Researcher: The target is toxin RelE from Leptospira: MKRIFIHLSDFDLFWKKAGLEDEELKKLQEFLLENPKYGPVIKGSNGIRKIRWKKKGIGKSGGVRVFYLDIEEFSVLFLITLLEKNDKENLSKKELVVLAELVTSLKELIQSKRVQHEKRK

The starting nanobody, numbered sequentially along its chain, is: QVQLVESGGGLVQAGGSLRLSCAASGSILSINAAGWYRQAPGKQRELVAVIFNETYTDYADSVEGRSTISSDNAKNTVYLQLSSLKPEDTAVYYCNAIISSLGVRISPKNYWGQGTQVTVSS

In silico complex, binder last:
Amino acid sequence: MKRIFIHLSDFDLFWKKAGLEDEELKKLQEFLLENPKYGPVIKGSNGIRKIRWKKKGIGKSGGVRVFYLDIEEFSVLFLITLLEKNDKENLSKKELVVLAELVTSLKELIQSKRVQHEKRK
Amino acid sequence: QVQLVESGGGLVQAGGSLRLSCAASGSILSINAAGWYRQAPGKQRELVAVIFNETYTDYADSVEGRSTISSDNAKNTVYLQLSSLKPEDTAVYYCNAIISSLGVRISPKNYWGQGTQVTVSS
């Protein structure tokens, strides 16, 4: 099964700030490619999933919670953002509304496209 | 507070070109994705072009080969270059963008501009 990975800038910024490098990103992408529905759906988010990802290397403390959206119909997986272990534990009601609206917007943009007419394998 | 403002519309003769701009202002980390839409009188709004991550682009059949969407992160601006314009391209063009804000962890949010008129005369 193939996916096009689309990163939101929040994800890229916070991935780097968490001290994670491109090699670890490739591992995350490979895992999600094989297991796109592994992370449970966040209630109230309109389909955003959360997965815990451990940092690799010396000093194995800490990890991140990666927020992603898998749109199987268009073979697209969005990497939305992440929280580090010491960030806030729960998303607020306001944040969940924002995420649900984001999902609607992302789907609208991707659905209105002719992506399946291009070879994206 | 983030705002989107379109510009660059106007009256142009068939065969001509225009570059539309969609400038984001406020406390912006980046523009993650943007779309240009258009709506002609009596018609439904339609997607014209999309851009994700500055590199993934797609176009409606009606403008493919005659348009280019691009972005400039340094200016927080998305562009739509239209060429070989036809009277049927006459419409109000709207910018839509998913923008992340500085200083907010869960910040990506959808924004719409107010639109810019493009009129193509024969």
């Amino acid at each position: 099964m193939k996916r096009i990975f689309i990163h939101l800038s929040d994800f890229d910024l916070f991935w780097k700030k968490a001290g994670l490098e491109d090699e670890e990103l490739k591992k995350l992408q490979e895992f999600l490619l094989e297991n796109p529905k592994y992370g449970p759906v966040i209630k109230g988010s309109n389909g955003i999933r959360k997965i815990r990802w451990k940092k690799k290397g010396i000093g194995k403390s800490g990890g991140v919670r990666v927020f992603y959206l898998d749109i199987e119909e268009f073979s697209v997986l969005f990497l939305i953002t992440l929280l580090e272990k010491n960030d806030k534990e729960n998303l607020s009601k306001k944040e969940l509304v924002v995420l649900a609206e984001l999902v609607t917007s992302l789907k609208e943009l991707i659905q209105s496209k002719r992506v399946q007419h291009e070879k994206r394998k | 507070q983030v705002q989107l403002v379109e510009s660059g519309g106007g009256l142009v003769q068939a065969g001509g070109s225009l570059r539309l701009s969609c400038a984001a202002s406020g406390s912006i980390l980046s523009i993650n994705a943007a779309g240009w839409y258009r709506q002609a009188p009596g018609k439904q709004r339609e997607l014209v072009a999309v851009i994700f991550n500055e590199t993934y682009t797609d176009y409606a059949d009606s403008v493919e080969g005659r348009s280019t969407i691009s972005s400039d992160n340094a200016k927080n601006t998305v562009y739509l270059q239209l060429s070989s314009l036809k009277p049927e391209d006459t419409a109000v063009y709207y910018c839509n963008a998913i923008i992340s804000s500085l200083g907010v962890r869960i910040s990506p949010k959808n924004y719409w501009g107010q639109g810019t008129q493009v009129t193509v005369s024969s």

Modeller: All structures and binding effects here are inferred by computation, not observed.

Researcher: The first candidate changes the binder's asparagine 110 to aspartate. In CDR3, Asn110 hydrogen-bonds to target Ser105. Does binding drop?

Modeller: No, it is predicted to hold steady. Aspartate keeps that bond, probably because it is similar in size and also accepts hydrogen bonds. The starting design remains the parent sequence.

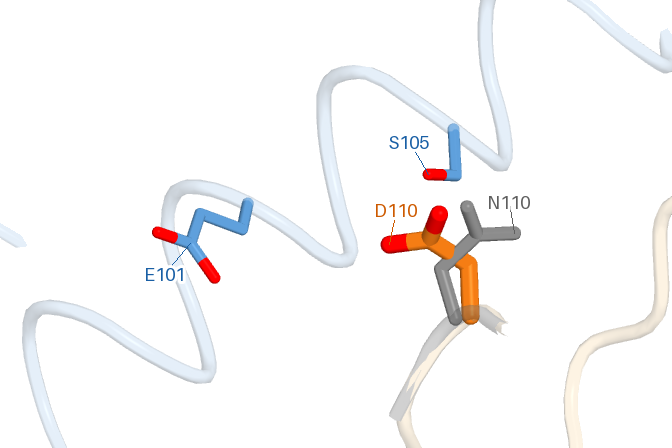
Asparagine 110 to aspartate near target Glu101 and Ser105, with the old side chain gray, the new one orange and target residues blue. Each close-up shows one of several predicted models, with close polar atoms joined by dashes; the description keeps to bonds found in a majority of the models.

Researcher: Phe52 in CDR2 rests against target Ile6, Phe78, Leu109 and Ile110, and Ile98 in CDR3 against target Leu102, Ser105, Leu106 and Leu109. Would phenylalanine 52 to tyrosine with isoleucine 98 to leucine help or hurt?

Modeller: Hurt, and badly, by prediction. No reliable bound arrangement emerges. This greasy surface may not tolerate an added hydroxyl or different branching, but either edit could be responsible.

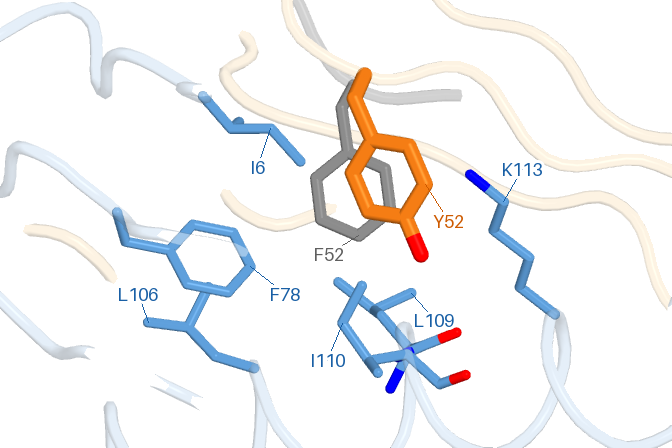
Phenylalanine 52 to tyrosine among target Ile6, Phe78, Leu109 and Ile110.

Researcher: Asp58 in CDR2 only grazes target Lys113 and Val115. Which way does binding move with aspartate 58 to asparagine?

Modeller: Neither way, in the model. Asn58 brushes target Ser112, Lys113 and Gln116, so the charge seems to matter little at this loose edge.

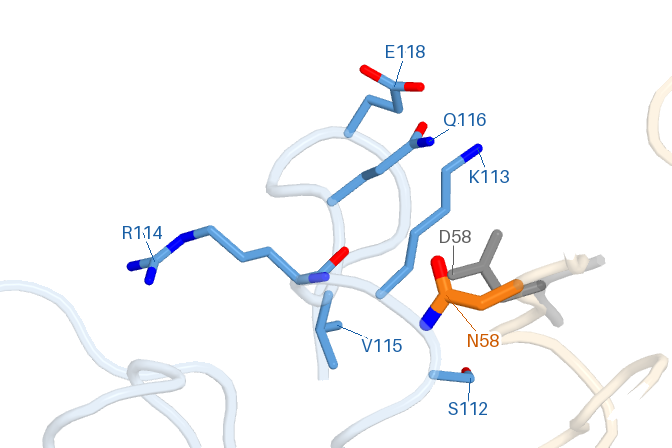
Aspartate 58 to asparagine near target Ser112, Lys113 and Gln116.

Researcher: Val104 in CDR3 lightly touches target Asp10 and Phe14. If I skip valine 104 to isoleucine, do I miss a better binder?

Modeller: No, it is expected to bind about the same. Ile104 merely skims target Asp10, so its extra carbon apparently finds nothing to fill.

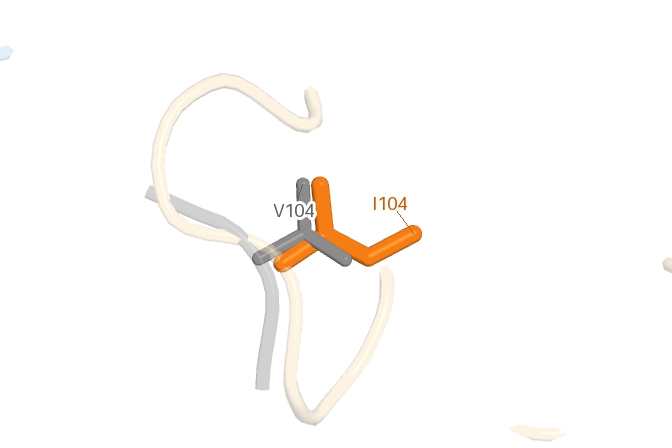
Valine 104 to isoleucine, with no target residue close enough to draw.

Researcher: Ser100 in CDR3 hydrogen-bonds to target Ser9 and Asp10. Estimate whether serine 100 to alanine improves, impairs or maintains binding.

Modeller: It likely impairs predicted binding. Alanine makes neither bond, and binder Ser107 and Pro108 also lose hold of target Asp10. The hydroxyl probably helps organize the loop around that carboxylate.

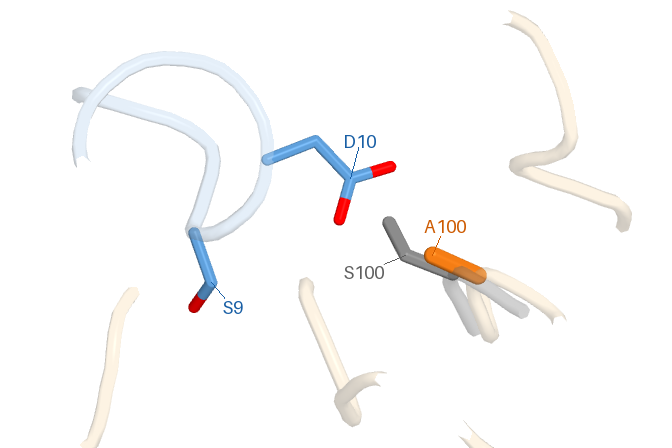
Serine 100 to alanine beside target Ser9 and Asp10.

Researcher: Asn53 in CDR2 hydrogen-bonds to the backbone of target His7. Judge asparagine 53 to serine: does binding drop?

Modeller: No, predicted binding climbs sharply. Ser53 nestles against target Leu8 and Ser9, hydrogen-bonding to the latter. CDR1 rearranges its bonds: Ser30 and Asn32 now reach target Asp10, and the Ile31 backbone engages target Ser9. The shorter side chain may let both loops settle better. This becomes the parent sequence.

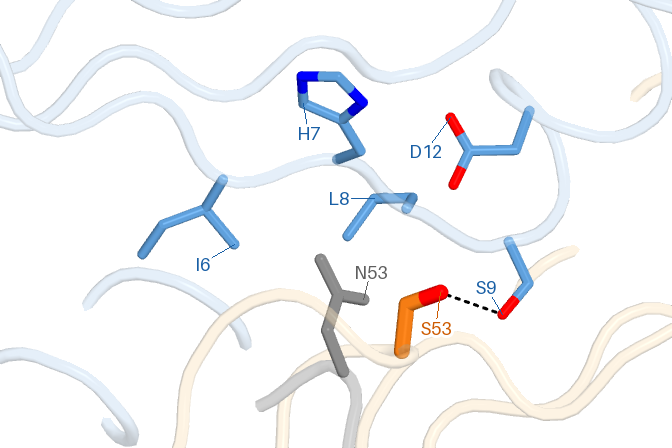
Asparagine 53 to serine beside target His7, Leu8 and Ser9.

Researcher: In CDR3, Arg105 now leans on target Leu83, and Pro108 on target Val98 and Leu102. Would arginine 105 to proline with proline 108 to tyrosine help or hurt?

Modeller: Neither, really, as modelled. Pro105 nearly lets go of target Leu83, while Tyr108 keeps proline's contacts, adds target Leu99 and hydrogen-bonds to target Asp10. Gains and losses may cancel.

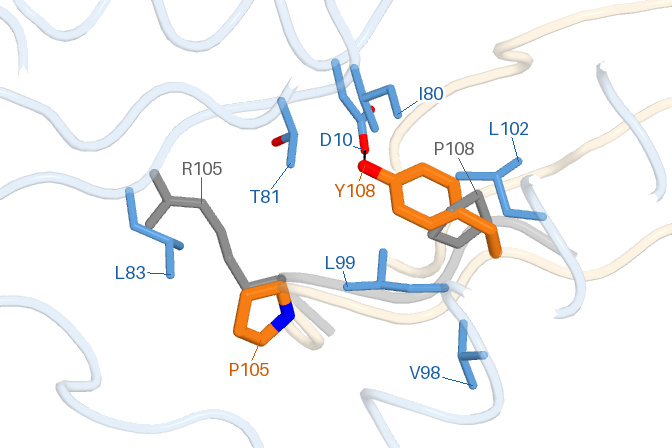
Arginine 105 to proline and proline 108 to tyrosine, with target Asp10, Leu83, Val98 and Leu102.

Researcher: Ser100 in the parent sequence hydrogen-bonds to target Asp10. Which direction does serine 100 to asparagine take binding?

Modeller: Steeply downward, the prediction says. Asn100 keeps the bond and presses against target Asp10, so the contacts alone don't explain it. The space may suit only a small polar group.

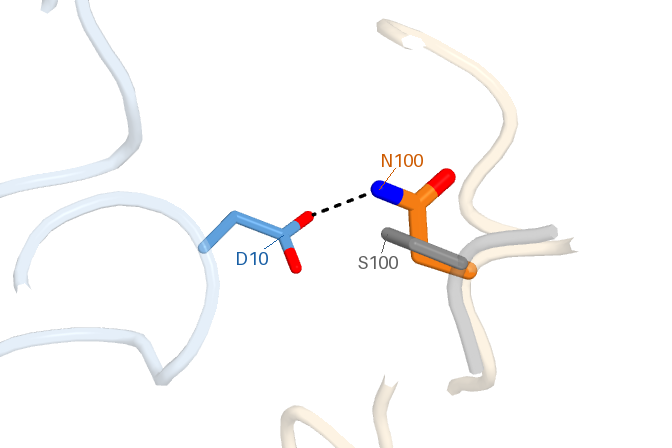
Serine 100 to asparagine beside target Asp10.

Researcher: Ser107 in CDR3 just brushes target Val98. Would dropping serine 107 to phenylalanine from the panel mean missing a better binder?

Modeller: No, predicted binding declines. The ring reaches target Phe67, Thr81, Leu91 and Leu99, but binder Ile106 loses target Glu95 and Leu99, and Pro108 loses target Val98. It seems to gain its place by displacing its neighbours.

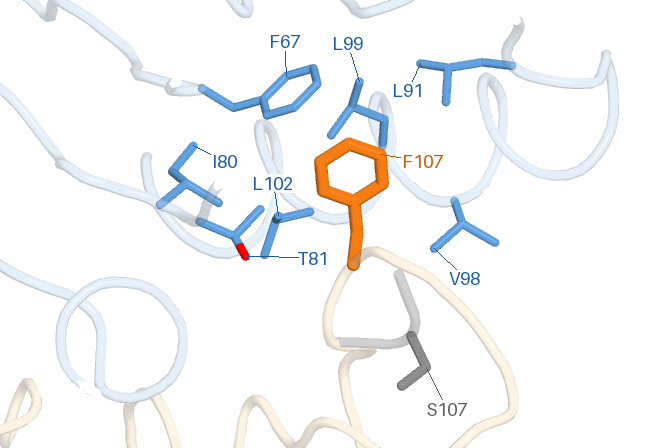
Serine 107 to phenylalanine among target Phe67, Thr81, Leu91 and Leu99.

Researcher: The backbone of Ile31 in CDR1 bonds to target Ser9, while Tyr59 in CDR2 has no lasting target contact. What is your estimate for isoleucine 31 to valine with tyrosine 59 to histidine?

Modeller: Modelled binding is impaired. Val31 loses the backbone bond and His59 only grazes target Gln116. Isoleucine might help position CDR1, though the edits can't be separated.

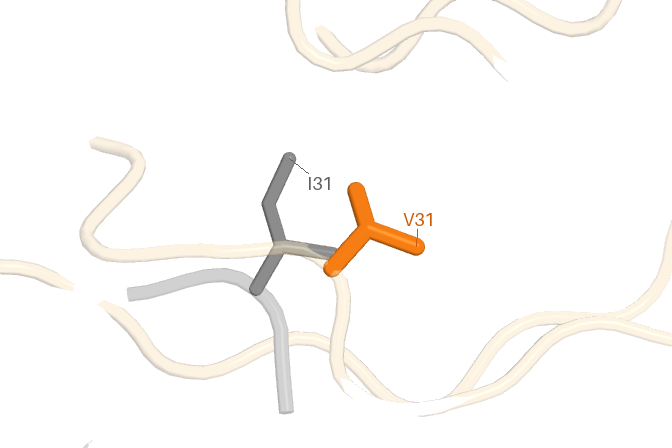
Isoleucine 31 to valine, with no target residue near enough to show.

Researcher: Take arginine 105 to tyrosine, where the arginine lies against target Leu83. Does binding drop?

Modeller: Yes, it is predicted to. Tyr105 keeps target Leu83 and adds Asp87 and Lys88, so these contacts don't account for the decline. Proline was tolerated here alongside another edit, so lost charge may not explain it either.

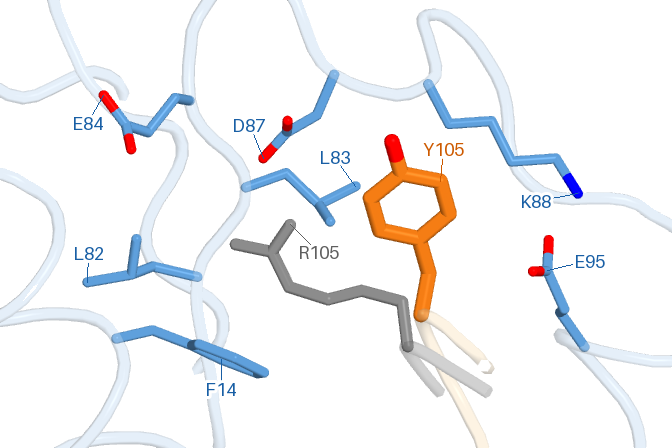
Arginine 105 to tyrosine near target Leu83, Asp87 and Lys88.

Researcher: Ser30 in CDR1 hydrogen-bonds to target Asp10, and Asp58 now has no stable contact. Would serine 30 to arginine with aspartate 58 to arginine help or hurt?

Modeller: Hurt, severely, in the prediction. The binder shifts, Arg30 rests on target Ser9 without bonding to Asp10, and neighbouring Leu29 and Ile31 lose contacts. Arg58 only skims target Phe74, Ile110 and Ser112. Bulk or positive charge at either position could be the cause.

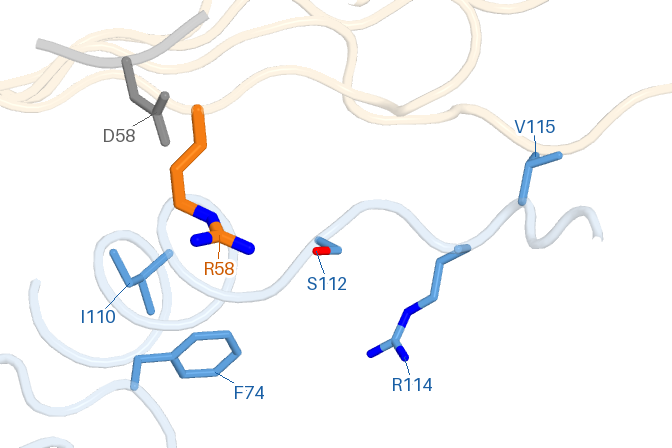
Aspartate 58 to arginine near target Phe74, Ile110 and Ser112.

Researcher: Ile31 and Ser53 both hydrogen-bond to target Ser9, and Ser53 also touches target Leu8. Which way does binding go with isoleucine 31 to threonine and serine 53 to threonine?

Modeller: Far downward, as computed. Neither threonine holds a contact, and binder Asn32 loses its bonds to target Asp10. An added methyl at 53 or a smaller residue at 31 may unsettle this polar network.

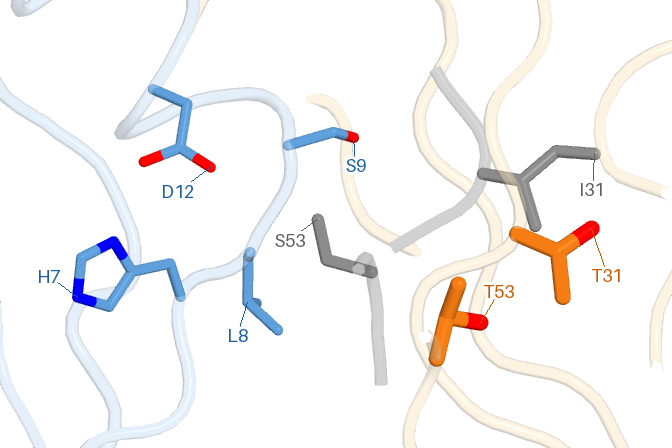
Serine 53 to threonine and isoleucine 31 to threonine, with target Leu8 and Ser9.

Researcher: In CDR3, Asn96 grazes target Leu109, and Ile98 sits on target Leu102 and Ser105. Would omitting asparagine 96 to tyrosine with isoleucine 98 to alanine cost me a better binder?

Modeller: No, binding is expected to weaken. Tyr96 covers target Ser105 and Leu109, but Ala98 hardly reaches target Leu102. The ring possibly fails to replace isoleucine's fit against the helix.

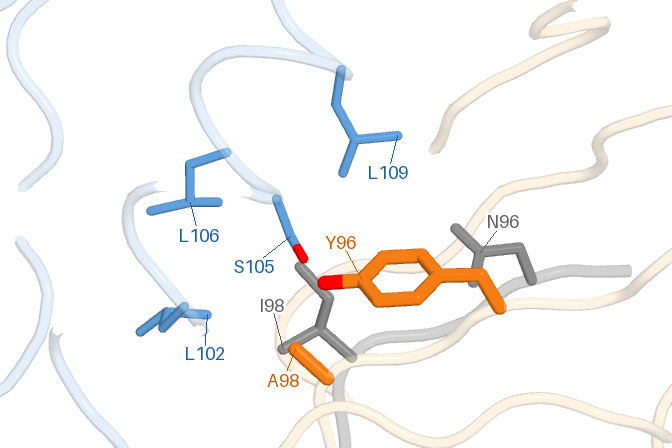
Asparagine 96 to tyrosine and isoleucine 98 to alanine, along target Leu102, Ser105 and Leu109.

Researcher: Does serine 100 to arginine, replacing the hydroxyl bonded to target Asp10, improve, impair or maintain binding?

Modeller: It greatly impairs predicted binding. Arg100 forms a salt bridge with target Asp10 and touches Phe14, but binder Asn32 loses its bond to the Asp10 backbone. As with asparagine, size probably outweighs suitable chemistry.

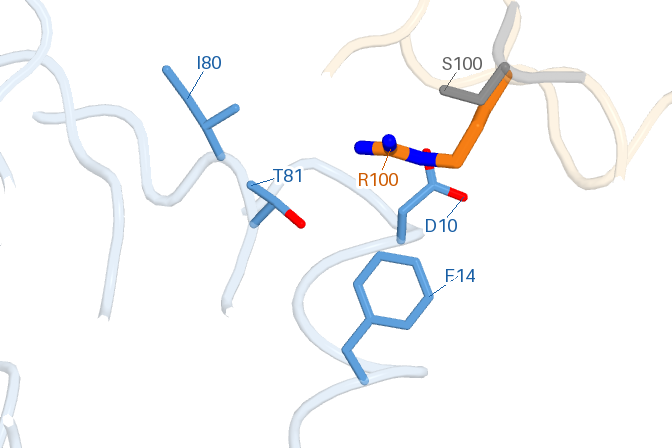
Serine 100 to arginine beside target Asp10 and Phe14.

Researcher: Asn32 in CDR1 touches target Leu8 and bonds to the target's Ser9 and Asp10 backbones and Asp10 side chain. Tyr59 has no firm partner. With asparagine 32 to tyrosine and tyrosine 59 to glutamate, does binding drop?

Modeller: Yes, heavily, in the model. Tyr32 still bonds to the target Asp10 side chain and reaches target Leu102, but both backbone bonds vanish. Glu59 finds no partner. Losing the compact amide is a plausible cause, though Glu59 may contribute.

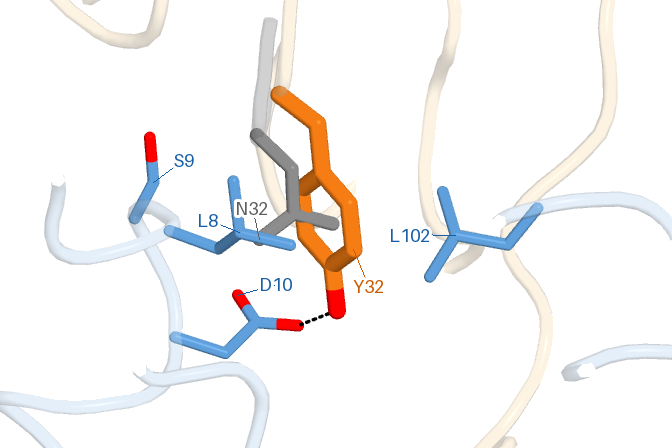
Asparagine 32 to tyrosine among target Leu8, Ser9, Asp10 and Leu102.

Researcher: Ser53 engages target Leu8 and Ser9, and Pro108 target Val98 and Leu102. Would serine 53 to alanine with proline 108 to alanine help or hurt?

Modeller: Hurt, by a large predicted margin. Ala53 loses its contacts, Ala108 keeps only target Leu102, and the binder shifts, breaking several CDR1 hydrogen bonds. The missing hydroxyl, the missing rigid ring or both may be responsible.

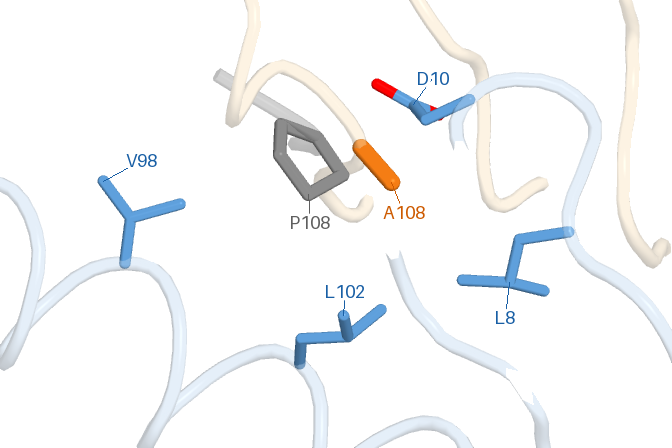
Proline 108 to alanine near target Val98 and Leu102.

Researcher: Neither Asp58 nor the binder's own Leu102, in CDR3, contacts the target consistently. Which direction does binding take with aspartate 58 to glutamine and leucine 102 to proline?

Modeller: Upward: predicted binding improves. Gln58 hydrogen-bonds to target Ser112, framework Tyr37 and Leu47 settle onto target Leu109, and Ser53 bonds to the backbone of target His7. Pro102 stays out of contact. Glutamine's reach may help, or proline may stiffen CDR3; neither is tested alone. Both are carried forward.

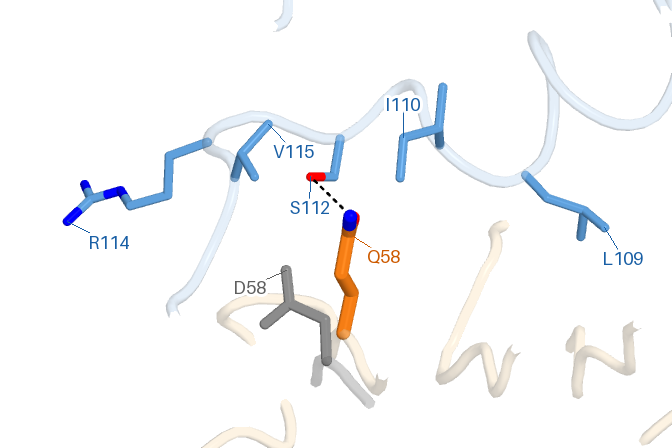
Aspartate 58 to glutamine near target Leu109, Ile110 and Ser112.

Researcher: Which design is best overall?

Modeller: That one, combining asparagine 53 to serine, aspartate 58 to glutamine and leucine 102 to proline. It is predicted to bind far better than the start, with a confidently modelled interface: QVQLVESGGGLVQAGGSLRLSCAASGSILSINAAGWYRQAPGKQRELVAVIFSETYTQYADSVEGRSTISSDNAKNTVYLQLSSLKPEDTAVYYCNAIISSPGVRISPKNYWGQGTQVTVSS

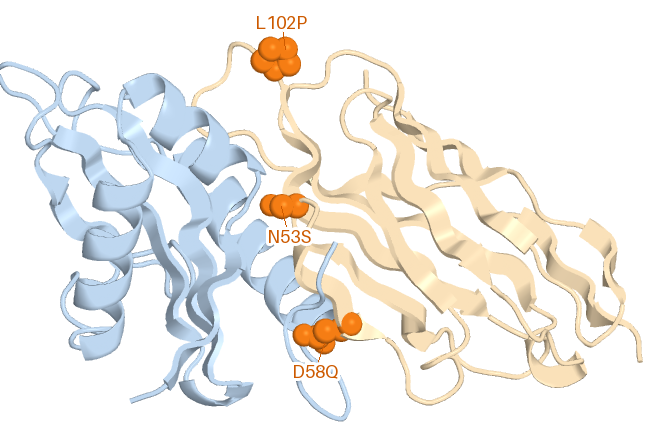
The final complex, with the target pale blue, the binder pale orange and side chains differing from the start as orange spheres.

Researcher: What does this target want from a binder?

Modeller: The predictions favor small polar side chains around target Ser9 and Asp10: serines at binder positions 30, 53 and 100 and asparagine at 32, supported by the Ile31 backbone. The evidence is clearest for Ser53 and Ser100, where single edits isolate the effect.

They also favor hydrophobic cover for the target helix from Val98 to Ile110, supplied by binder Phe52, Ile98, Ile106 and Pro108, with Tyr37, Leu47 and Val50 around target Leu109. At the edges, binder Gln58 bonds to target Ser112, and Arg105 forms a salt bridge with target Glu95.

They argue against enlarging Ser100 or removing its hydroxyl, against phenylalanine at 107 or tyrosine at 105, and, less certainly, against disturbing positions 30 to 32, 52 and 98. Extra contacts often fail to improve predicted binding, especially when existing ones are lost.